The target is a Segatella nucleotidyl transferase of the AbiEii/AbiGii toxin family, or possibly one domain of it.

Target sequence: MLLPDIPSVNIQAYSLETVVAEKFHTMIDRDVLNSRMKDFFDCYQLLTKRDLSDDTLYDAIKATFDNRGLTYNPELQLFTESFATDAARIVRWKAFLKKIQWKEALDFKTVMEVIKERLQPMAERYWGK

Starting nanobody (VHH): ELQLVESGGGLVQAGGSLTVSCAASGRTFYIRTLGWSRQAPGKERELVAVIRFRGSTNYADTVKGRFTISRDNAKNTLYLQMNSLKPEDTAMYYCAAGRPASDKFDYWGQGTQVTVSG

The predicted pose of the binder on its target:
């Protein structure tokens, strides 16, 4: 499923890796204030339904973070257990899945495990951790 | 953290068959690329079979047609069926897994010994 909210640009096609990188940047930038459940869902779908190599994905993340000037945030909650298991966030997640009529079981903790295990090492690599 | 535990190794006669298994922990097994590698005494570790999270498989030329990799996502278990075994297949066999949806291996088991006698 392609994400049409990315603007179509002329001769330099917008890669799926860049879409993941931009959503990941937004997750980091907004952290606990991010209420856009679609962003978590779209990132999960792209990571699990498409062949996004680690090397190409990291290159897109580095380019996106460089362009945005992203710096290390030691108070980032995105990857914590409390973020993934927050009751209010889980309620919003379930409401989102119901709204899009998603038929399969997909809990938010699983989505965040995928995002964390796949993308946290790339962010840490970027920050030199 | 992901844990991988191999079992099923042993002594088998040349021409025989053996299945090795790898039990994995966690809820994200189904979206991990998995594989088997082996290391014979005095040799470099070699990747022998891969099953990607989307289902495709690849085999080293030395085992193609004789070995079959498979996974059971309901049991969090990876298998390697080895047929027509040769003394050259004698090695420690290691289970490998990637991070969710990754194309690289990041986790390895302790290994299970397979010994093929003539």
């Amino acid at each position: 499923m392609l994400l049409p909210d990315i603007p179509s640009v002329n001769i330099q096609a917008y890669s799926l890796e860049t879409v993941v990188a931009e959503k990941f940047h937004t997750m980091i930038d907004r952290d606990v204030l991010n209420s856009r459940m679609k962003d978590f869902f779209d990132c999960y779908q792209l990571l699990t339904k498409r062949d996004l190599s680690d090397d190409t994905l990291y290159d897109a993340i580095k380019a996106t973070f460089d362009n945005r000037g992203l710096t290390y945030n030691p108070e980032l909650q995105l990857f914590t257990e409390s973020f993934a298991t927050d009751a209010a966030r889980i309620v919003r997640w379930k409401a989102f899945l119901k709204k899009i009529q998603w038929k399969e079981a997909l809990d938010f903790k699983t989505v965040m495990e995928v995002i964390k295990e796949r993308l946290q090492p790339m962010a840490e690599r970027y920050w030199g951790k | 953290e992901l844990q991988l535990v191999e079992s099923g190794g042993g002594l088998v006669q040349a021409g025989g068959s053996l299945t090795v298994s790898c039990a994995a922990s966690g809820r994200t097994f189904y979206i991990r690329t998995l594989g088997w590698s082996r290391q014979a005494p005095g040799k470099e570790r070699e990747l022998v079979a891969v099953i990607r999270f989307r289902g495709s498989t690849n085999y080293a030329d030395t085992v193609k047609g004789r070995f079959t990799i498979s996974r059971d996502n309901a049991k969090n278990t990876l298998y390697l069926q080895m047929n027509s075994l040769k003394p050259e297949d004698t090695a420690m066999y290691y289970c490998a897994a990637g991070r969710p949806a990754s194309d690289k291996f990041d986790y390895w088991g302790q290994g299970t010994q397979v010994t093929v006698s003539g």

The site spans two largely helical stretches of the target, Tyr44 to Asp55 and Asp107 to Pro121, the first including a loop from Arg50 to Ser53. Numbering runs sequentially along each chain, without an antibody scheme. All structures and binding outcomes here were computed, and none was measured experimentally. Each variant was compared with the template, the best design up to that point.

## Variant 1: p.Pro100Tyr

Pro100 in the binder's CDR3 rested against target Val114 and Glu117. Replacing it with tyrosine was predicted to be damaging. No reliable binding mode emerged; the position may need proline's compact, rigid ring.

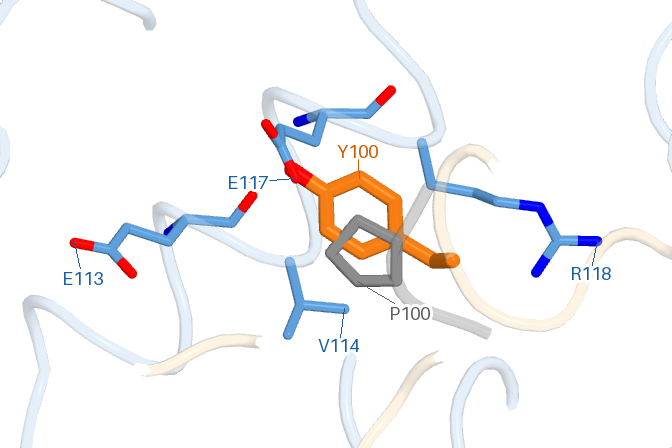
Close-up of p.Pro100Tyr overlaid on the template's pose, with the old side chain gray, the new one orange, and target Glu113, Val114, Glu117 and Arg118 blue. Here and below, any dashes link polar atoms that lie close in one sampled model; the text goes by what most predictions agree on, which may be fewer bonds.

## Variant 2: p.Asp103Arg

Asp103 in CDR3 touched target Ser53 and hydrogen-bonded to the backbone of target Asp54, close to that residue's negative charge. Arginine reduced predicted binding. Its placement was uncertain, but the aspartate's contacts apparently outweighed any repulsion.

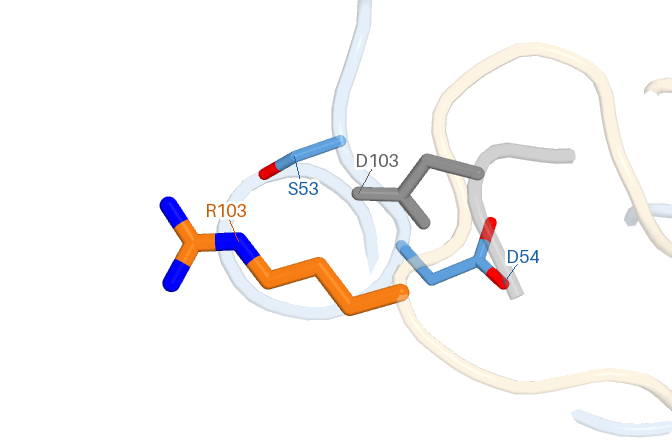
p.Asp103Arg on the template's pose, beside target Ser53 and Asp54.

## Variant 3: p.Phe53Glu

Phe53 in CDR2 only grazed target Thr48, Arg50 and Asp51. Glutamate here was predicted to be damaging. The complex was poorly defined, and such light original contacts did not explain the loss.

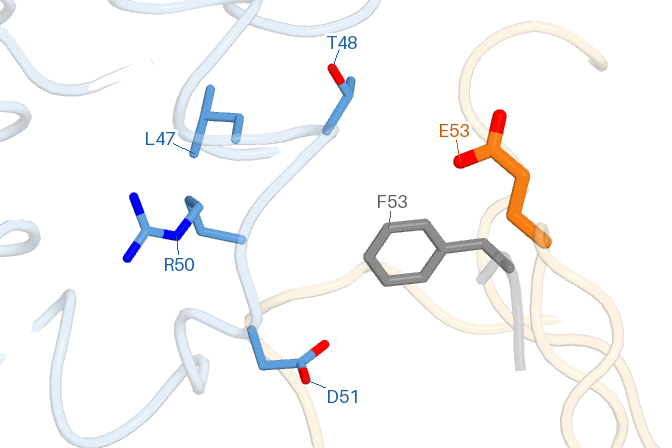
p.Phe53Glu superimposed on the template, near target Leu47, Thr48, Arg50 and Asp51.

## Variant 4: p.Arg32Ser

Arg32 in CDR1 formed a salt bridge with target Glu117. With serine, predicted binding was reduced. No dependable arrangement was found, plausibly because a short, neutral side chain could not replace the ion pair.

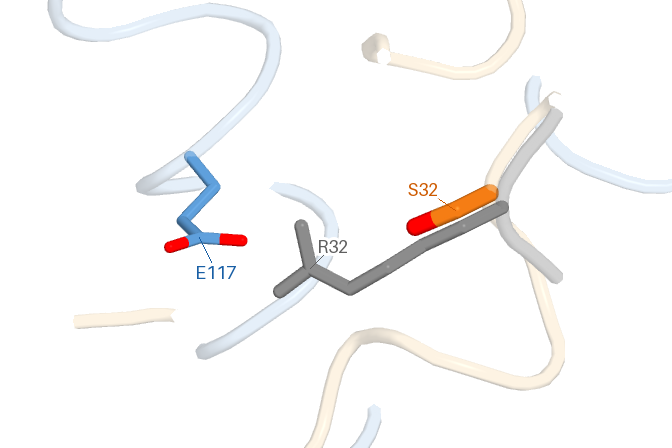
p.Arg32Ser on the template's pose, with target Glu117.

## Variant 5: p.Phe53Leu

Leucine replaced the CDR2 ring that brushed target Thr48, Arg50 and Asp51. The mutation was predicted to be damaging. The binder's position was unresolved, but hydrophobicity alone seemed insufficient here.

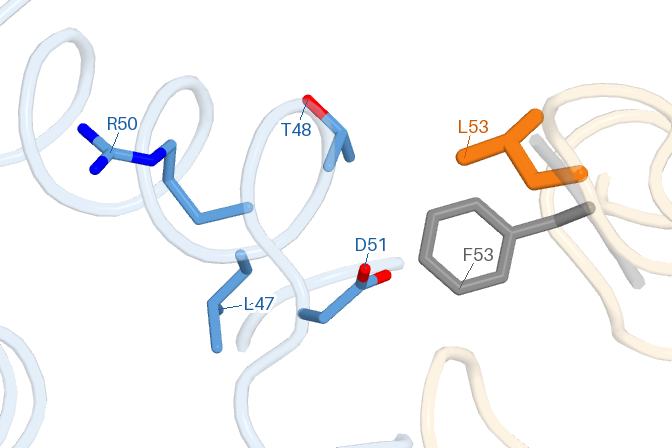
p.Phe53Leu overlaid on the template, near target Leu47, Thr48, Arg50 and Asp51.

## Variant 6: p.Arg54Asp

Arg54 in CDR2 hydrogen-bonded to the backbone of target Lys49 and made a salt bridge with target Asp51. Reversing its charge reduced predicted binding. No new contacts could be trusted, though a carboxylate would probably be repelled by Asp51.

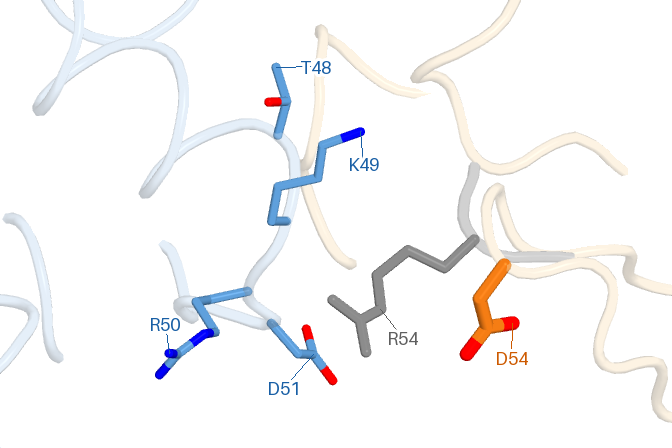
p.Arg54Asp beside target Thr48, Lys49, Arg50 and Asp51.

## Variant 7: p.Ser102Trp

Ser102 in CDR3 hydrogen-bonded to target Asp54 and lay against target Arg118. Tryptophan was predicted to be damaging. The variant had no clear binding mode; the indole likely crowded a spot between the site's two stretches while removing a useful hydroxyl.

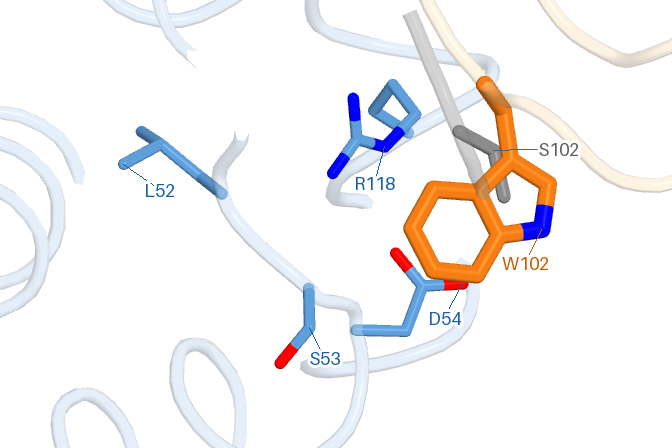
p.Ser102Trp among target Leu52, Ser53, Asp54 and Arg118.

## Variant 8: p.Arg54Leu

Leucine replaced the CDR2 arginine that engaged the target's Lys49 backbone and Asp51 carboxylate. Predicted binding was greatly improved, and this variant became the template.

Leu54 lay against target Lys49, Arg50 and Asp51. In CDR1, Tyr30 gained contact with target Thr110, while Ile31 lost contact with target Val114. Charged residues also offer aliphatic surface, and covering it was probably worth more than an exposed salt bridge, which must compete with water and restrains a flexible side chain.

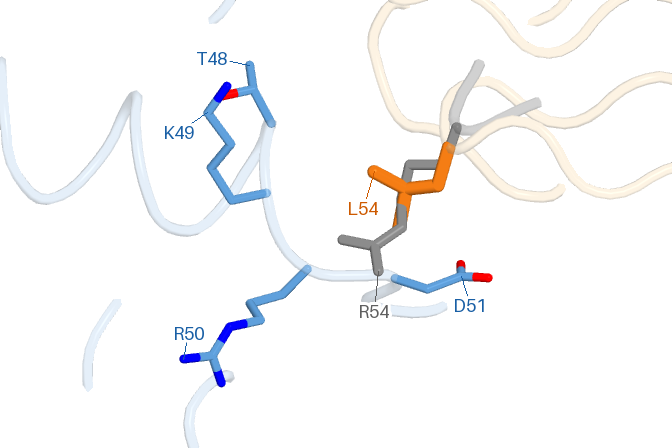
p.Arg54Leu beside target Thr48, Lys49, Arg50 and Asp51.

## Variant 9: p.Arg32Asn

On the Leu54 template, asparagine replaced the CDR1 arginine paired with target Glu117. This was predicted to be severely damaging. The binder could not be placed reliably. Like serine, asparagine presumably lacked the necessary charge and reach.

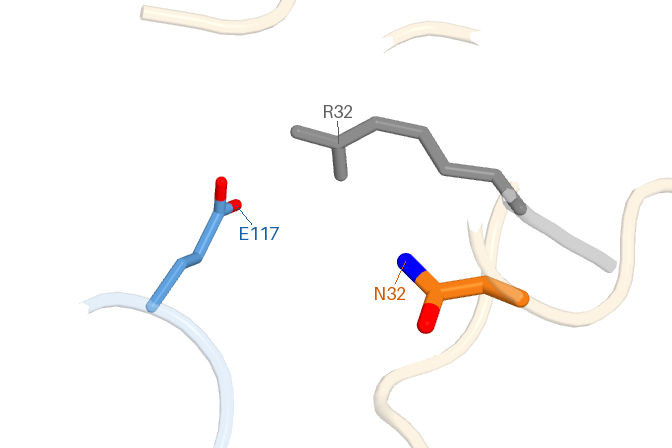
p.Arg32Asn superimposed on the template, with target Glu117.

## Variant 10: p.Ala101Gly

Ala101 in CDR3 used its backbone to hydrogen-bond to target Arg118. Removing its methyl group was predicted to be advantageous, so Gly101 joined Leu54 in the template.

Glycine kept that bond, and its neighbours added others: Arg99 to the backbone of target Glu117, and the Pro100 backbone to target Arg118. Binder Tyr30 lost its contact with target Thr110. Glycine's wider range of backbone angles may have let the loop settle more closely against the helix.

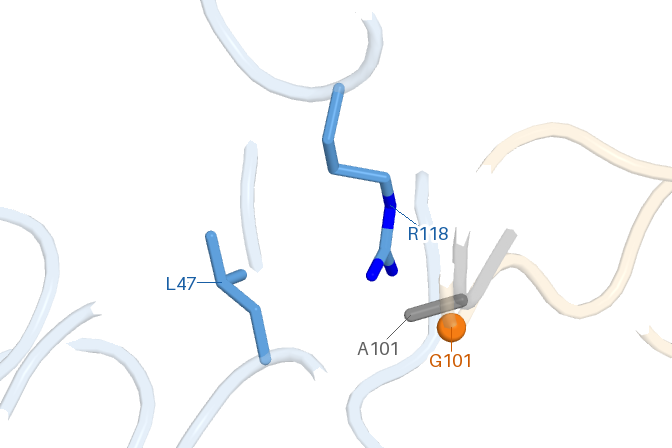
p.Ala101Gly with target Leu47 and Arg118.

## Variant 11: p.Leu54Ile

In this template, CDR2 Leu54 contacted target Lys49 and Asp51. Switching to its isomer reduced predicted binding. Ile54 retained only the Asp51 contact, suggesting that branching nearer the backbone fitted this surface less well.

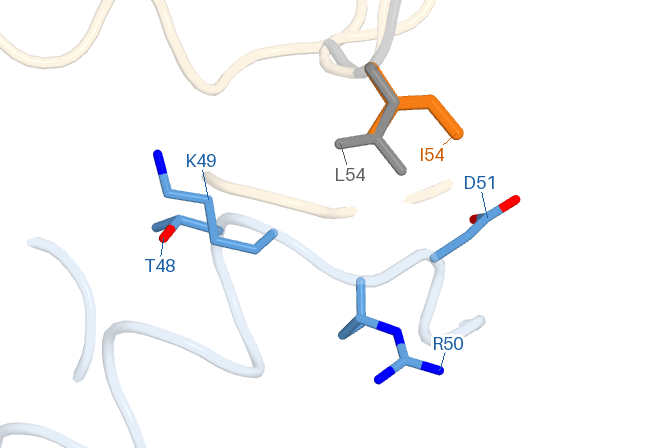
p.Leu54Ile beside target Thr48, Lys49, Arg50 and Asp51.

## Variant 12: p.Asp103Ala

Alanine replaced the CDR3 aspartate that touched target Ser53 and bonded to the backbone of target Asp54. Predicted binding was sharply reduced.

Ala103 merely brushed target Asp51. Binder Leu54 and Lys104 lost their packing against target Asp51 and Asp54 respectively, although binder Arg27 gained packing against target Thr110. Both alanine and arginine removed the like-charge pairing and fared worse, so the aspartate's hydrogen bond probably helped anchor this edge of the interface.

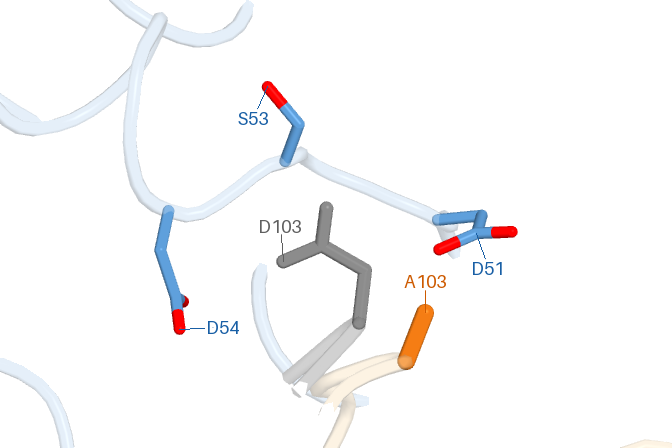
p.Asp103Ala with target Asp51, Ser53 and Asp54.

## Variant 13: p.Pro100Tyr

Tyrosine was tried again in CDR3, now beside Gly101, where Pro100 contacted target Val114 and Glu117 and made a backbone hydrogen bond to target Arg118. The mutation was predicted to be strongly damaging.

Tyr100 still touched Val114 and Glu117, but its backbone bonded to Glu117 instead. Hydrogen bonds were lost from binder Arg27, Tyr30 and Arg99 to target Thr110, Tyr44 and the Glu117 backbone, respectively. Accommodating the larger ring seemingly disturbed both CDR1 and CDR3.

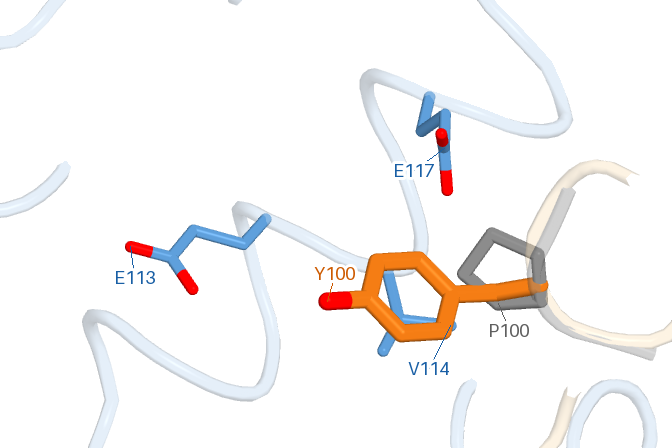
p.Pro100Tyr with target Glu113, Val114 and Glu117.

## Variant 14: p.Pro100Arg

Arginine replaced the same proline next to target Val114, Glu117 and Arg118. Predicted binding was greatly reduced. No convincing complex emerged; any attraction to Glu117 apparently could not compensate for losing a small, constrained residue.

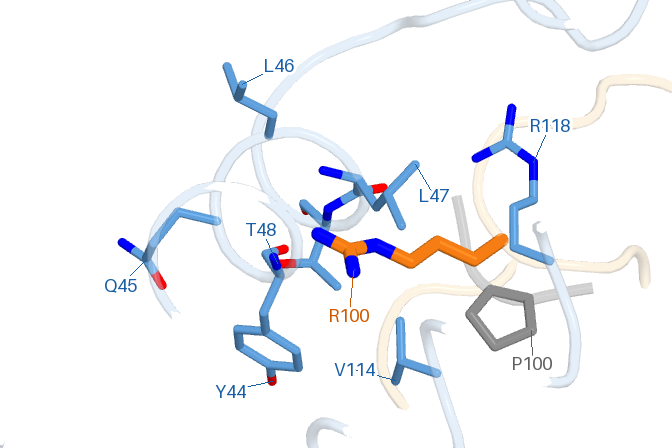
p.Pro100Arg on the template's pose, with target Tyr44 through Thr48, Val114 and Arg118.

## Variant 15: p.Arg32Trp

Tryptophan took the place of the CDR1 arginine bridging to target Glu117. This change was predicted to be highly damaging. The binding geometry remained uncertain. With both small polar and large aromatic replacements disfavored, the lost positive charge was the simplest explanation.

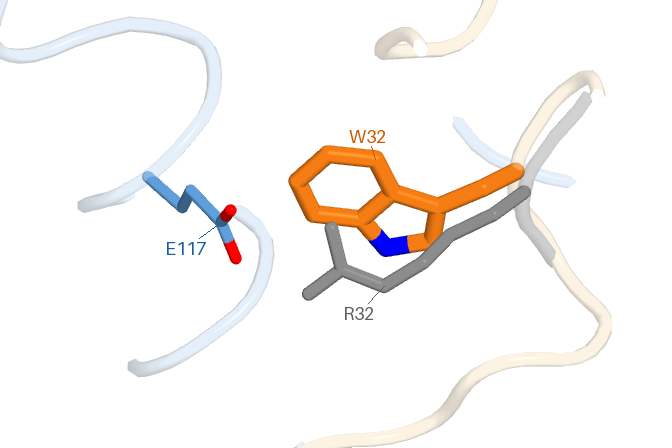
p.Arg32Trp overlaid on the template, with target Glu117.

## Variant 16: p.Phe53Ile

In the current template, CDR2 Phe53 sat against target Thr48. Isoleucine markedly reduced predicted binding. Ile53 scarcely reached Thr48, and neighbouring Leu54 lost its packing against target Lys49 and Asp51. The aromatic ring may therefore both cover Thr48 and support the loop's shape, consistent with the glutamate and leucine results.

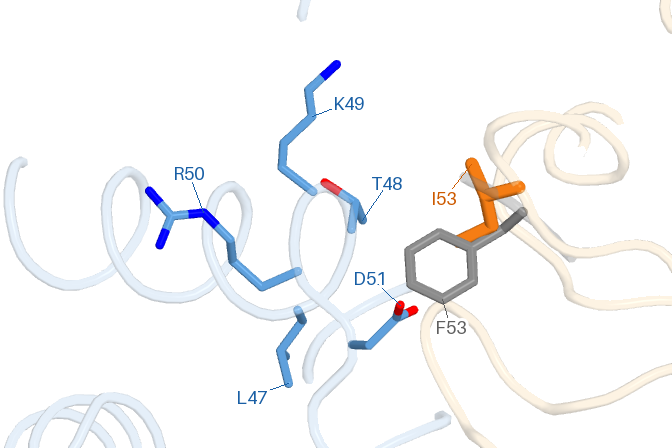
p.Phe53Ile with target Leu47 through Asp51.

## The final design

The best design was p.Arg54Leu + p.Ala101Gly. Its predicted binding was greatly improved over the start, and its interface was modelled with confidence.

Final sequence: ELQLVESGGGLVQAGGSLTVSCAASGRTFYIRTLGWSRQAPGKERELVAVIRFLGSTNYADTVKGRFTISRDNAKNTLYLQMNSLKPEDTAMYYCAAGRPGSDKFDYWGQGTQVTVSG

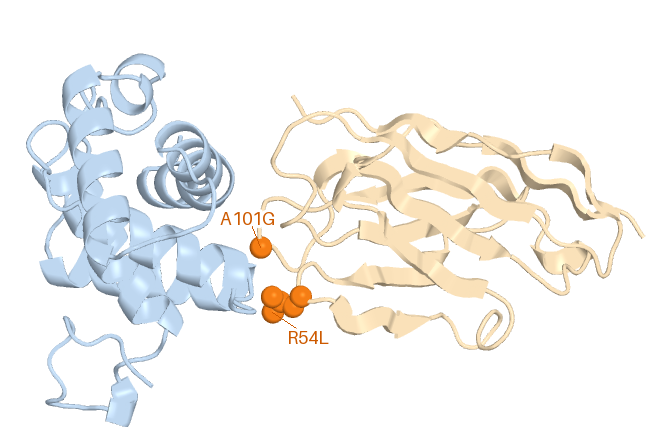
The final complex, with the target pale blue, the binder pale orange, and p.Arg54Leu + p.Ala101Gly marked by orange spheres.

## What this target wants

In CDR2, the predictions favor an aromatic Phe53 against target Thr48 and a leucine at 54 across target Lys49 and Asp51. In CDR1, they favor a long, positive Arg32 paired with target Glu117. In CDR3, they favor compact residues: rigid Pro100 against target Val114 and Glu117, flexible Gly101 beside target Arg118, and Ser102 and Asp103 hydrogen-bonding to target Asp54. Binder Arg27, Tyr30, Arg52, Arg99, Lys104 and Tyr107 supplied further polar contacts, although no variant tested them.

The predictions argue against bulk at binder positions 100 and 102, a neutral residue at 32, losing the ring at 53, and aspartate or isoleucine at 54. They also discourage judging by charge alone: Asp103 was worth keeping beside a like charge, whereas the Arg54 salt bridge was worth trading for well-shaped nonpolar packing.